How does a small helical protein grip a surface that is largely hydrocarbon but has charged side chains mixed in? That is the problem posed by this site on a TetR family transcriptional regulator from Bacillota. Nonpolar side chains offer little to pair with except their shape, while charged ones need water or a polar partner.

The target sequence, which may be one domain of the protein: MSNDMLTIINENYKKQDSEEEIEGLTILLDGTIKQLFDKIRVEKNYKDNNEVLRDIVFAGVNSIIKNSN

The starting design, a 91-residue minibinder: SEEELRRRALVDPELQRALVDRFDSMMDEALRILAESGDSEEFRRRLAEAVDIGELYEIPDILFDVYLASDDPEATDRIIEYLGFMVVLSQ

Predicted starting complex, target first:
């Protein structure tokens, strides 16, 4: 059993039609994290897991803001 | 053991509530320490002094199994909340 639930890959991507590179973060969805994403996606009736990730990130930000005073 | 605690949590609502209460308390403490800390090294040091790091990761892992088995819509909200927190811890 792994304590490392999230595998995140940091890469630079080139914006379409641009010389500019941007930092990108990729989350690998396997094992338990995939099951959790799939459950959220089905319950929320989302089209794909991108919307799930947005909910999760927003929840994390809200938690920081609400507990910061 | 962790496996025994997991099996009990799947069928015992009072244990589930106790685990939720304990994790919610640790989560609140972690977020307060994050707000007070100037960098990630200070955050990790203070967090390890304030909470049991093993439980901080073990309890939500158990609760995820509970929530995956649940048909309660509140379980989905808890999954989102806890994953959002785990992202915060990943800095």
């Amino acid at each position: 059993m792994s304590n490392d639930m999230l595998t995140i890959i940091n890469e630079n991507y080139k914006k379409q039609d641009s010389e500019e590179e941007i930092e990108g973060l990729t989350i690998l969805l396997d094992g338990t994290i995939k099951q959790l994403f799939d459950k959220i996606r089905v319950e929320k009736n989302y089209k794909d897991n991108n919307e799930v990730l947005r909910d999760i990130v927003f929840a994390g930000v809200n938690s920081i803001i609400k507990n910061s005073n | 053991s962790e496996e025994e605690l997991r099996r009990r949590a799947l069928v015992d609502p009072e244990l589930q509530r106790a685990l939720v209460d304990r994790f919610d308390s640790m989560m609140d403490e972690a977020l307060r320490i994050l707000a007070e800390s100037g960098d990630s090294e200070e955050f990790r040091r203070r967090l390890a002094e304030a909470v049991d790091i093993g439980e901080l990761y073990e309890i939500p892992d158990i609760l995820f199994d509970v929530y995956l088995a649940s048909d309660d819509p509140e379980a989905t909200d808890r999954i989102i909340e806890y994953l959002g927190f785990m992202v915060v811890l990943s800095q």

Every structure and outcome here is computed, and none has been measured.

In the starting model, the binder's helix 5 lays I79, I80, L83 and V88 across a surface that includes target I33, L36, I40, I56 and I64, while its D77 forms a salt bridge with target K44. Helices 2 and 4 add further contacts. Each mutant is made from, and compared with, the best design so far, called the reference. Target residues are always marked as such, and all others belong to the binder.

What happens with M86W, which puts tryptophan in place of a helix 5 methionine that only grazes target L6?

Prediction: Predicted affinity is about the same, and the starting design remains the reference. W86 brushes target N3 and M5 without settling against them, so the position may be too peripheral for a larger ring to matter.

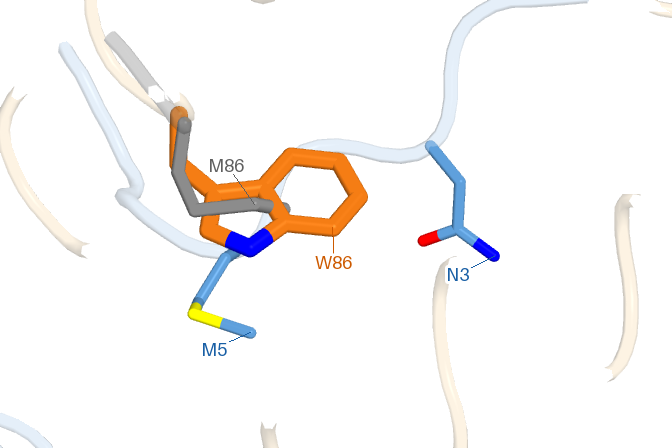
M86W beside target N3 and M5, with the old side chain in gray, the new one in orange and target residues in blue. In every panel, a dashed line is a polar contact in that particular model; the text follows the consensus of the predictions, so the two can differ.

How do A35V, E36G and V88I fare together? In helix 2, A35 lightly touches target S68 and E36 has no lasting contact, while V88 in helix 5 rests on target G60 and I64.

Prediction: The mutant outperforms the start in silico and becomes the reference, carrying all three mutations forward. V35 now sits against target N67 and S68, I88 keeps the same partners, and G36 stays out of the interface. Slightly larger aliphatic groups plausibly fit more snugly, though the gain cannot be assigned to any one mutation.

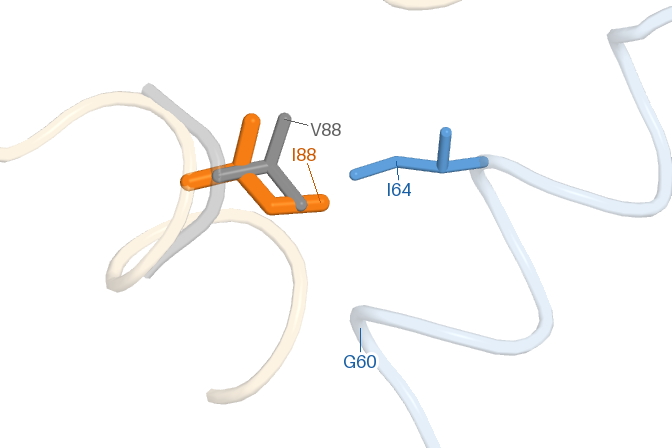
V88I with target G60 and I64.

Does R44K matter? It exchanges one positive side chain for another in helix 3, where the arginine has no consistent target partner.

Prediction: The mutant is level with the reference in silico and is not kept. K44 finds no partner either, so the target probably sees much the same binder.

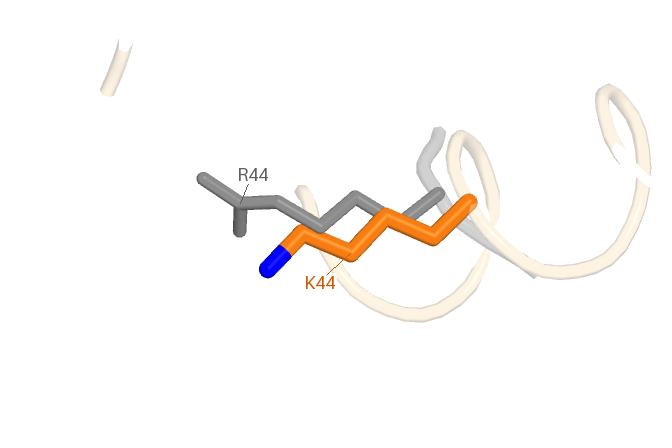
R44K, with no target residue near enough to show.

What follows from Y67W, I80M and E81W? Y67 in helix 4 grazes target K39. In helix 5, I80 lies against target I40, D55 and I56, and E81 just reaches target A59.

Prediction: Predicted affinity falls, and the reference stands. The mutant cannot be placed confidently on the target, so its contacts are unknown. A flexible methionine may replace branched isoleucine poorly, or the tryptophans may crowd their surroundings, but the effects cannot be separated.

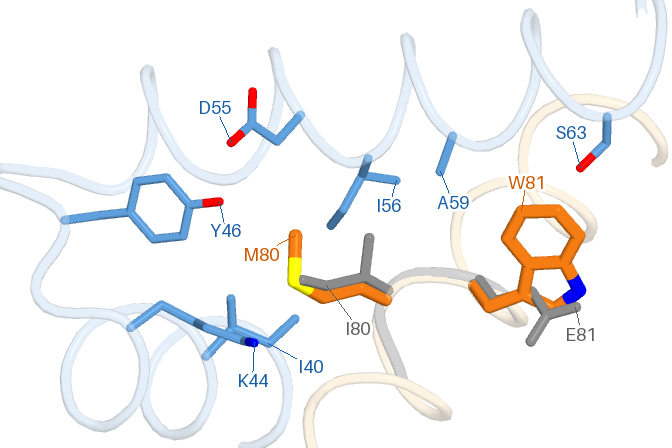
I80M and E81W among target I40, K44, Y46, D55, I56, A59 and S63.

What does G84H do in helix 5, where the glycine makes only light contact with target I56 and G60?

Prediction: The mutant underperforms by a wide margin in silico and is dropped. No reliable bound arrangement emerges. Glycine's lack of a side chain probably lets helix 5 approach the target closely, leaving too little room for a histidine ring. Light contact need not mean spare space.

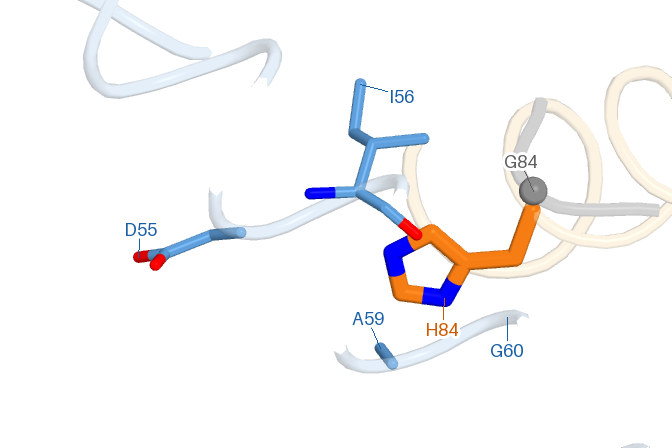
G84H with target D55, I56, A59 and G60.

What about V35D, I80F and G84Y in combination? V35 rests on target N67 and S68, I80 meets target I40, D55 and I56, and G84 skims target I56 and G60.

Prediction: Predicted affinity falls steeply, and none of the three is kept. There is no trustworthy complex to inspect. After G84H, another ring at 84 is a natural suspect, although the bulk at 80 or the charge at 35 could also contribute.

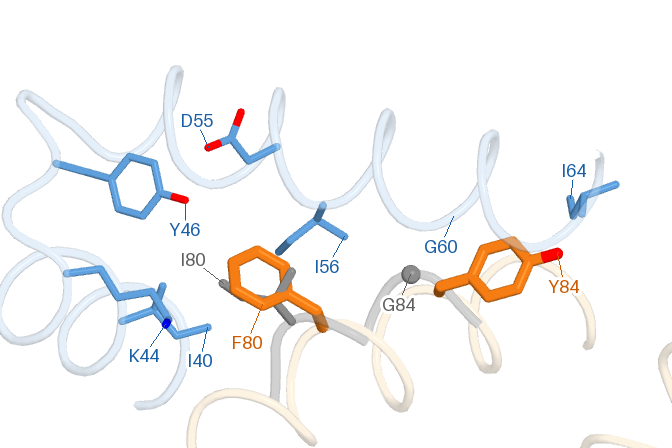
I80F and G84Y among target I40, K44, Y46, D55, I56, G60 and I64.

How does the binder respond to Y67D, which puts an acid where tyrosine lightly touches target K39?

Prediction: It underperforms in silico, so Y67 stays. The mutant's placement is uncertain, and the faint original contact does not explain the loss. A nearby lysine does not guarantee a salt bridge, and aspartate may support helix 4 less well than tyrosine does.

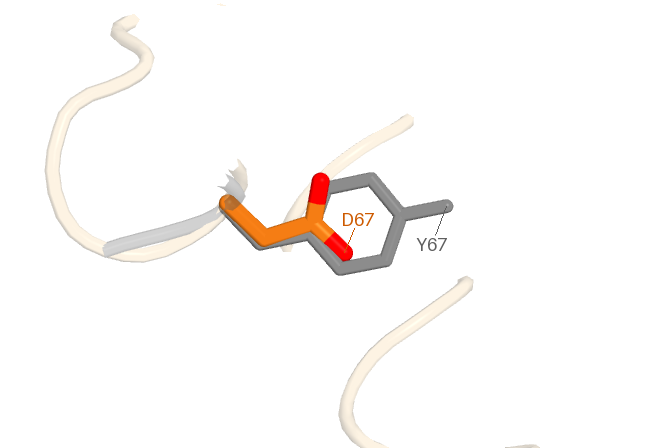
Y67D, with no target residue within drawing range.

What does I80W do alone, at the isoleucine that lies against target I40, D55 and I56?

Prediction: A large fall in predicted affinity rules it out. The binder no longer docks in a definite way, which suggests that the broad, rigid indole does not fit where isoleucine does. The earlier mutants carrying methionine and phenylalanine here are consistent with a shape requirement, though neither isolates it.

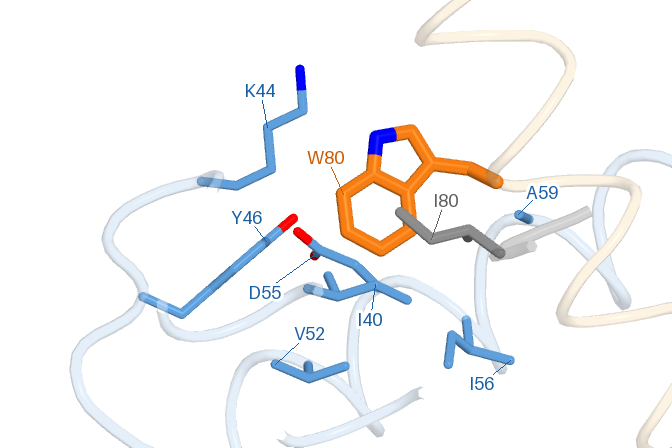
I80W among target I40, K44, Y46, V52, D55, I56 and A59.

What is the effect of D61G, which removes a helix 4 side chain that brushes target M5?

Prediction: Computed affinity hardly moves, and the reference is unchanged. G61 has no persistent target contact, so the aspartate's light touch probably contributes little.

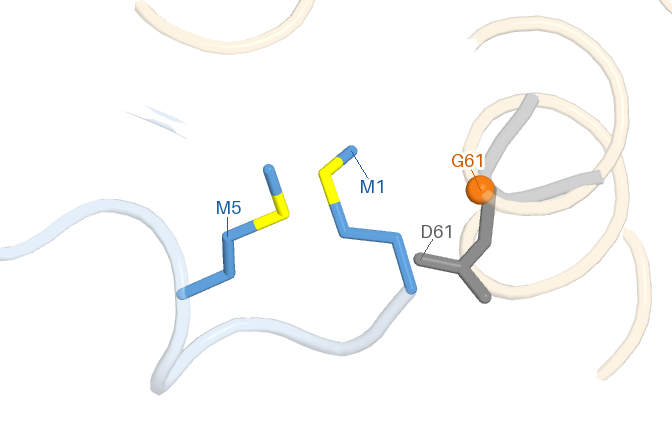
D61G near target M1 and M5.

How do V35T, L68R and L83M play out? V35 sits against target N67 and S68, L68 in helix 4 against target Q35, L36 and K39, and L83 in helix 5 against target I33, L36, F37 and I56.

Prediction: This mutant underperforms severely in silico and is discarded, with no dependable model of its complex. Arginine at 68 would bring positive charge near target K39 and onto nonpolar target L36. That is a plausible cause, but the polar threonine and the reshaped side chain at 83 may share the blame.

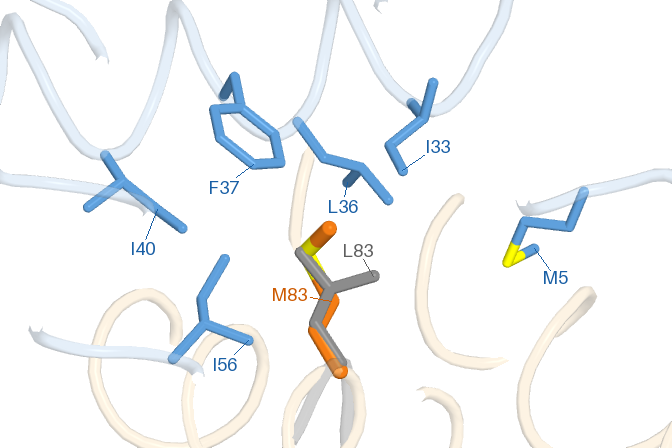
L83M among target M5, I33, L36, F37, I40 and I56.

What comes of M27R, which puts a positive charge in helix 2 at a methionine with no stable target contact?

Prediction: Predicted affinity rises, and R27 joins the reference. The arginine has no stable target contact either, so the contacts do not explain the gain. An effect on the binder's own surface or net charge is possible.

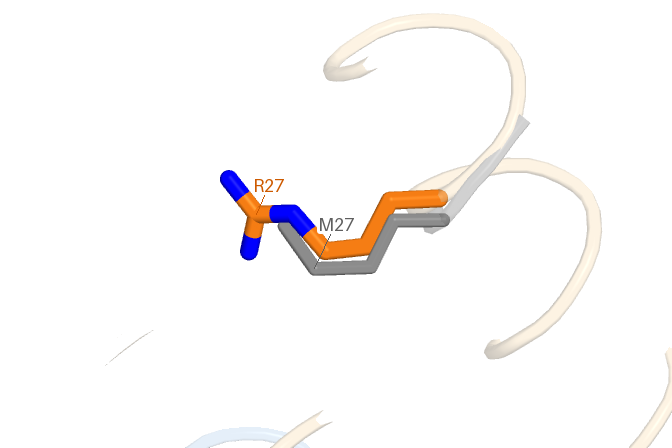
M27R, with no target residue close enough to appear.

And V87L, where the helix 5 valine only just reaches target L6 and I56?

Prediction: The mutant outperforms the reference in silico and replaces it. L87 nestles against target L6, I56 and V57, and elsewhere binder Y57 gains contact with target S2. Leucine extends one carbon farther than valine, which probably lets it fill a nonpolar patch that valine leaves partly open.

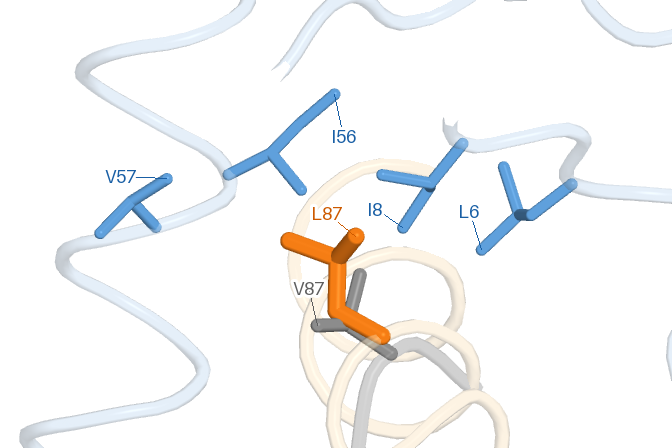
V87L with target L6, I8, I56 and V57.

What if L34Y is combined with the reversions V35A and L87V? L34 in helix 2 leans on target I64, V35 on target N67 and S68, and L87 on target L6, I56 and V57.

Prediction: Predicted affinity falls sharply, and the reference holds. Y34 still meets target I64, but A35 only skims its partners, while V87 loses target V57 and loosens on the rest. Undoing the isolated gain at 87 likely explains part of the drop, and the shares of the other mutations are unknown.

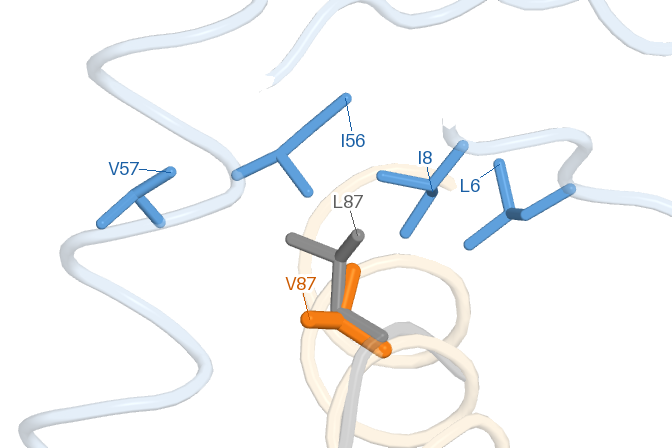
L87V with target L6, I8, I56 and V57.

Where do E2R, V35F and L83F lead? E2 in helix 1 grazes target M1, V35 contacts target N67 and S68, and L83 now lies against target I33, L36 and I56.

Prediction: The combination underperforms in silico and is set aside. R2 presses on target M1, F35 adds target I64, F83 adds target F37, and binder Y67 and L68 gain backbone hydrogen bonds to target K39. However, binder L34, Y57 and F64 lose their packing against target I64, S2 and M5, respectively. The rings may shift the binder, gaining local contact at the expense of the wider fit.

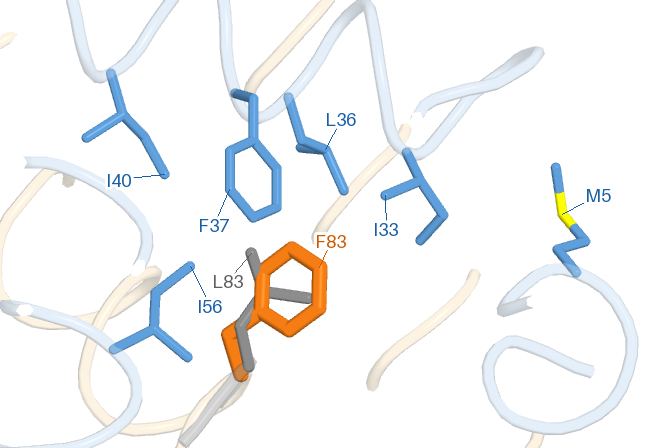
L83F among target M5, I33, L36, F37, I40 and I56.

What results from V35A, D72E and L87A? V35 rests on target N67 and S68, the loop residue D72 has no regular partner, and L87 covers target L6, I56 and V57.

Prediction: Modelled affinity falls, so the reference is retained. A35 keeps only faint contacts, A87 merely brushes target L6, and E72 stays unengaged. Lost packing at the two shortened side chains is the likeliest reason, in line with leucine's advantage over valine at 87.

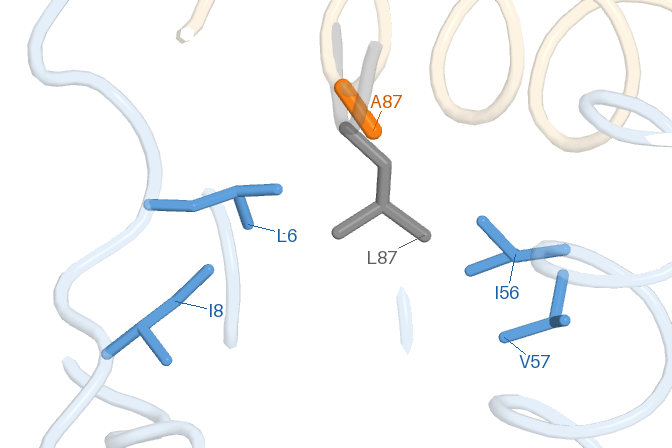
L87A with target L6, I8, I56 and V57.

How does R44K behave in the present reference, where the arginine lightly touches target N3?

Prediction: Again there is no clear difference in silico, and R44 stays. K44 has no lasting target contact, binder Y57 slips from target S2, and L87 from target I56. These shifts appear too minor to alter the outcome.

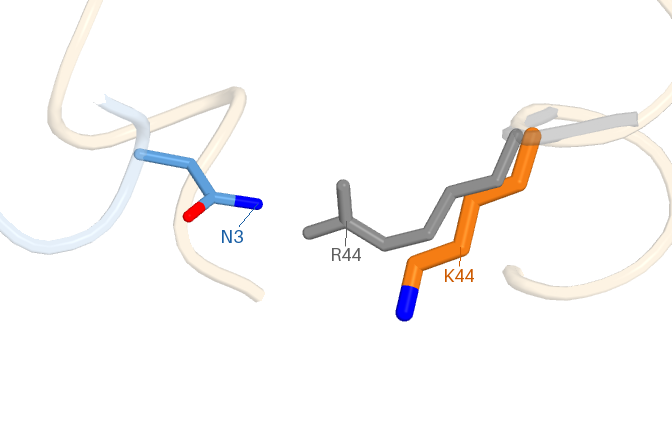
R44K near target N3.

What do D28V, V35K and L68F do together? D28 in helix 2 grazes target N67, V35 lies against target N67 and S68, and L68 against target Q35, L36 and K39.

Prediction: The mutant underperforms the reference in silico and is not adopted. V28 has no steady partner, and K35 shifts to target N69. F68 keeps target Q35 and K39, adding a backbone hydrogen bond to the latter, but loses target L36. Giving up the original packing at 35 or 68 may cost more than the new contacts return.

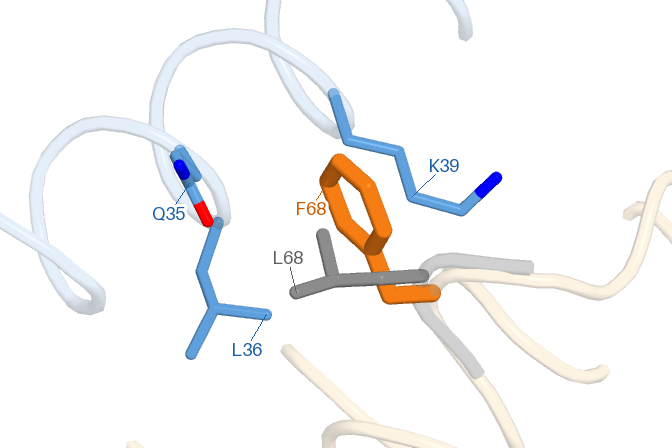
L68F with target Q35, L36 and K39.

What about T76V, which swaps a hydroxyl for a methyl where helix 5 meets target I40 and E43?

Prediction: Predicted affinity holds steady, and T76 is retained. V76 keeps both partners and adds target K39, to which binder L68 gains a backbone hydrogen bond, while L87 loses its packing with target I56. The shape that threonine and valine share seems to matter more here than the hydroxyl.

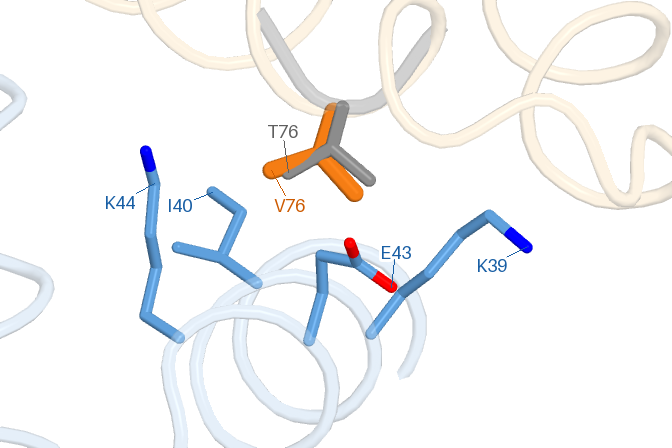
T76V with target K39, I40, E43 and K44.

What happens with L83K, which puts lysine where leucine lies against target I33, L36 and I56?

Prediction: Predicted affinity falls a long way, and L83 stays. The mutant has no convincing placement on the target. Burying a charged amine among these hydrocarbon side chains would strip it of water without offering a counter-charge, which probably accounts for the loss.

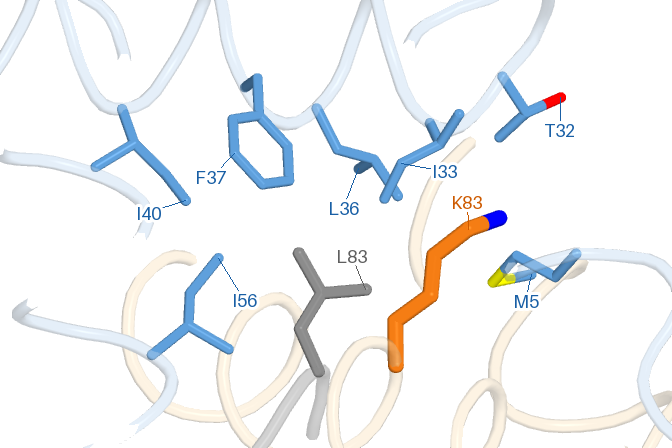
L83K, overlaid on the reference's pose, among target M5, T32, I33, L36, F37, I40 and I56.

Which design is best overall? It is the one carrying A35V, E36G, V88I, M27R and V87L. It far outperforms the start in silico, although its interface is predicted with only moderate confidence.

Its sequence: SEEELRRRALVDPELQRALVDRFDSMRDEALRILVGSGDSEEFRRRLAEAVDIGELYEIPDILFDVYLASDDPEATDRIIEYLGFMLILSQ

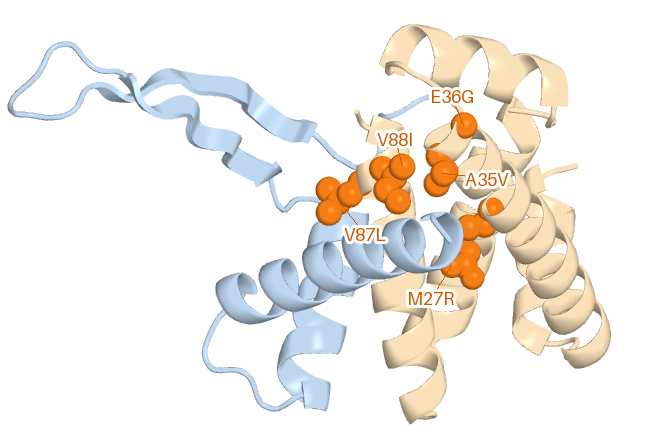
The whole final complex, with the target in pale blue, the binder in pale orange and side chains that differ from the start as orange spheres.

What, then, does this target want from a binder? The predictions favor an aliphatic face on helix 5. I79, I80 and L83 cover the patch around target I33, L36, I40 and I56, leucine at 87 reaches target L6, I56 and V57, and I88 meets target G60 and I64. Glycine at 84 appears to allow the close approach.

Around that face, the favored design sets F64 and L68 against target L36, Y57 against target S2 and N3, and L31, L34 and V35 along the stretch from target S63 to S68. Valine looks suitable at 35, though that position is never changed alone. Polar contacts come from the D77 salt bridge to target K44 and a backbone hydrogen bond between S70 and target K39, neither tested by mutation. Position 76 accepts threonine or valine, and arginine is favored over methionine at 27 for reasons the contacts leave open.

The predictions argue against a ring at 84, tryptophan at 80, lysine at 83, aspartate at 67 and side chains shorter than leucine at 87. Less certainly, because the evidence comes from combined mutations, they disfavor charged or aromatic residues at 35 and 68 and phenylalanine at 83. Across the nonpolar surface, they favor side chains that match the available space over those that simply add bulk.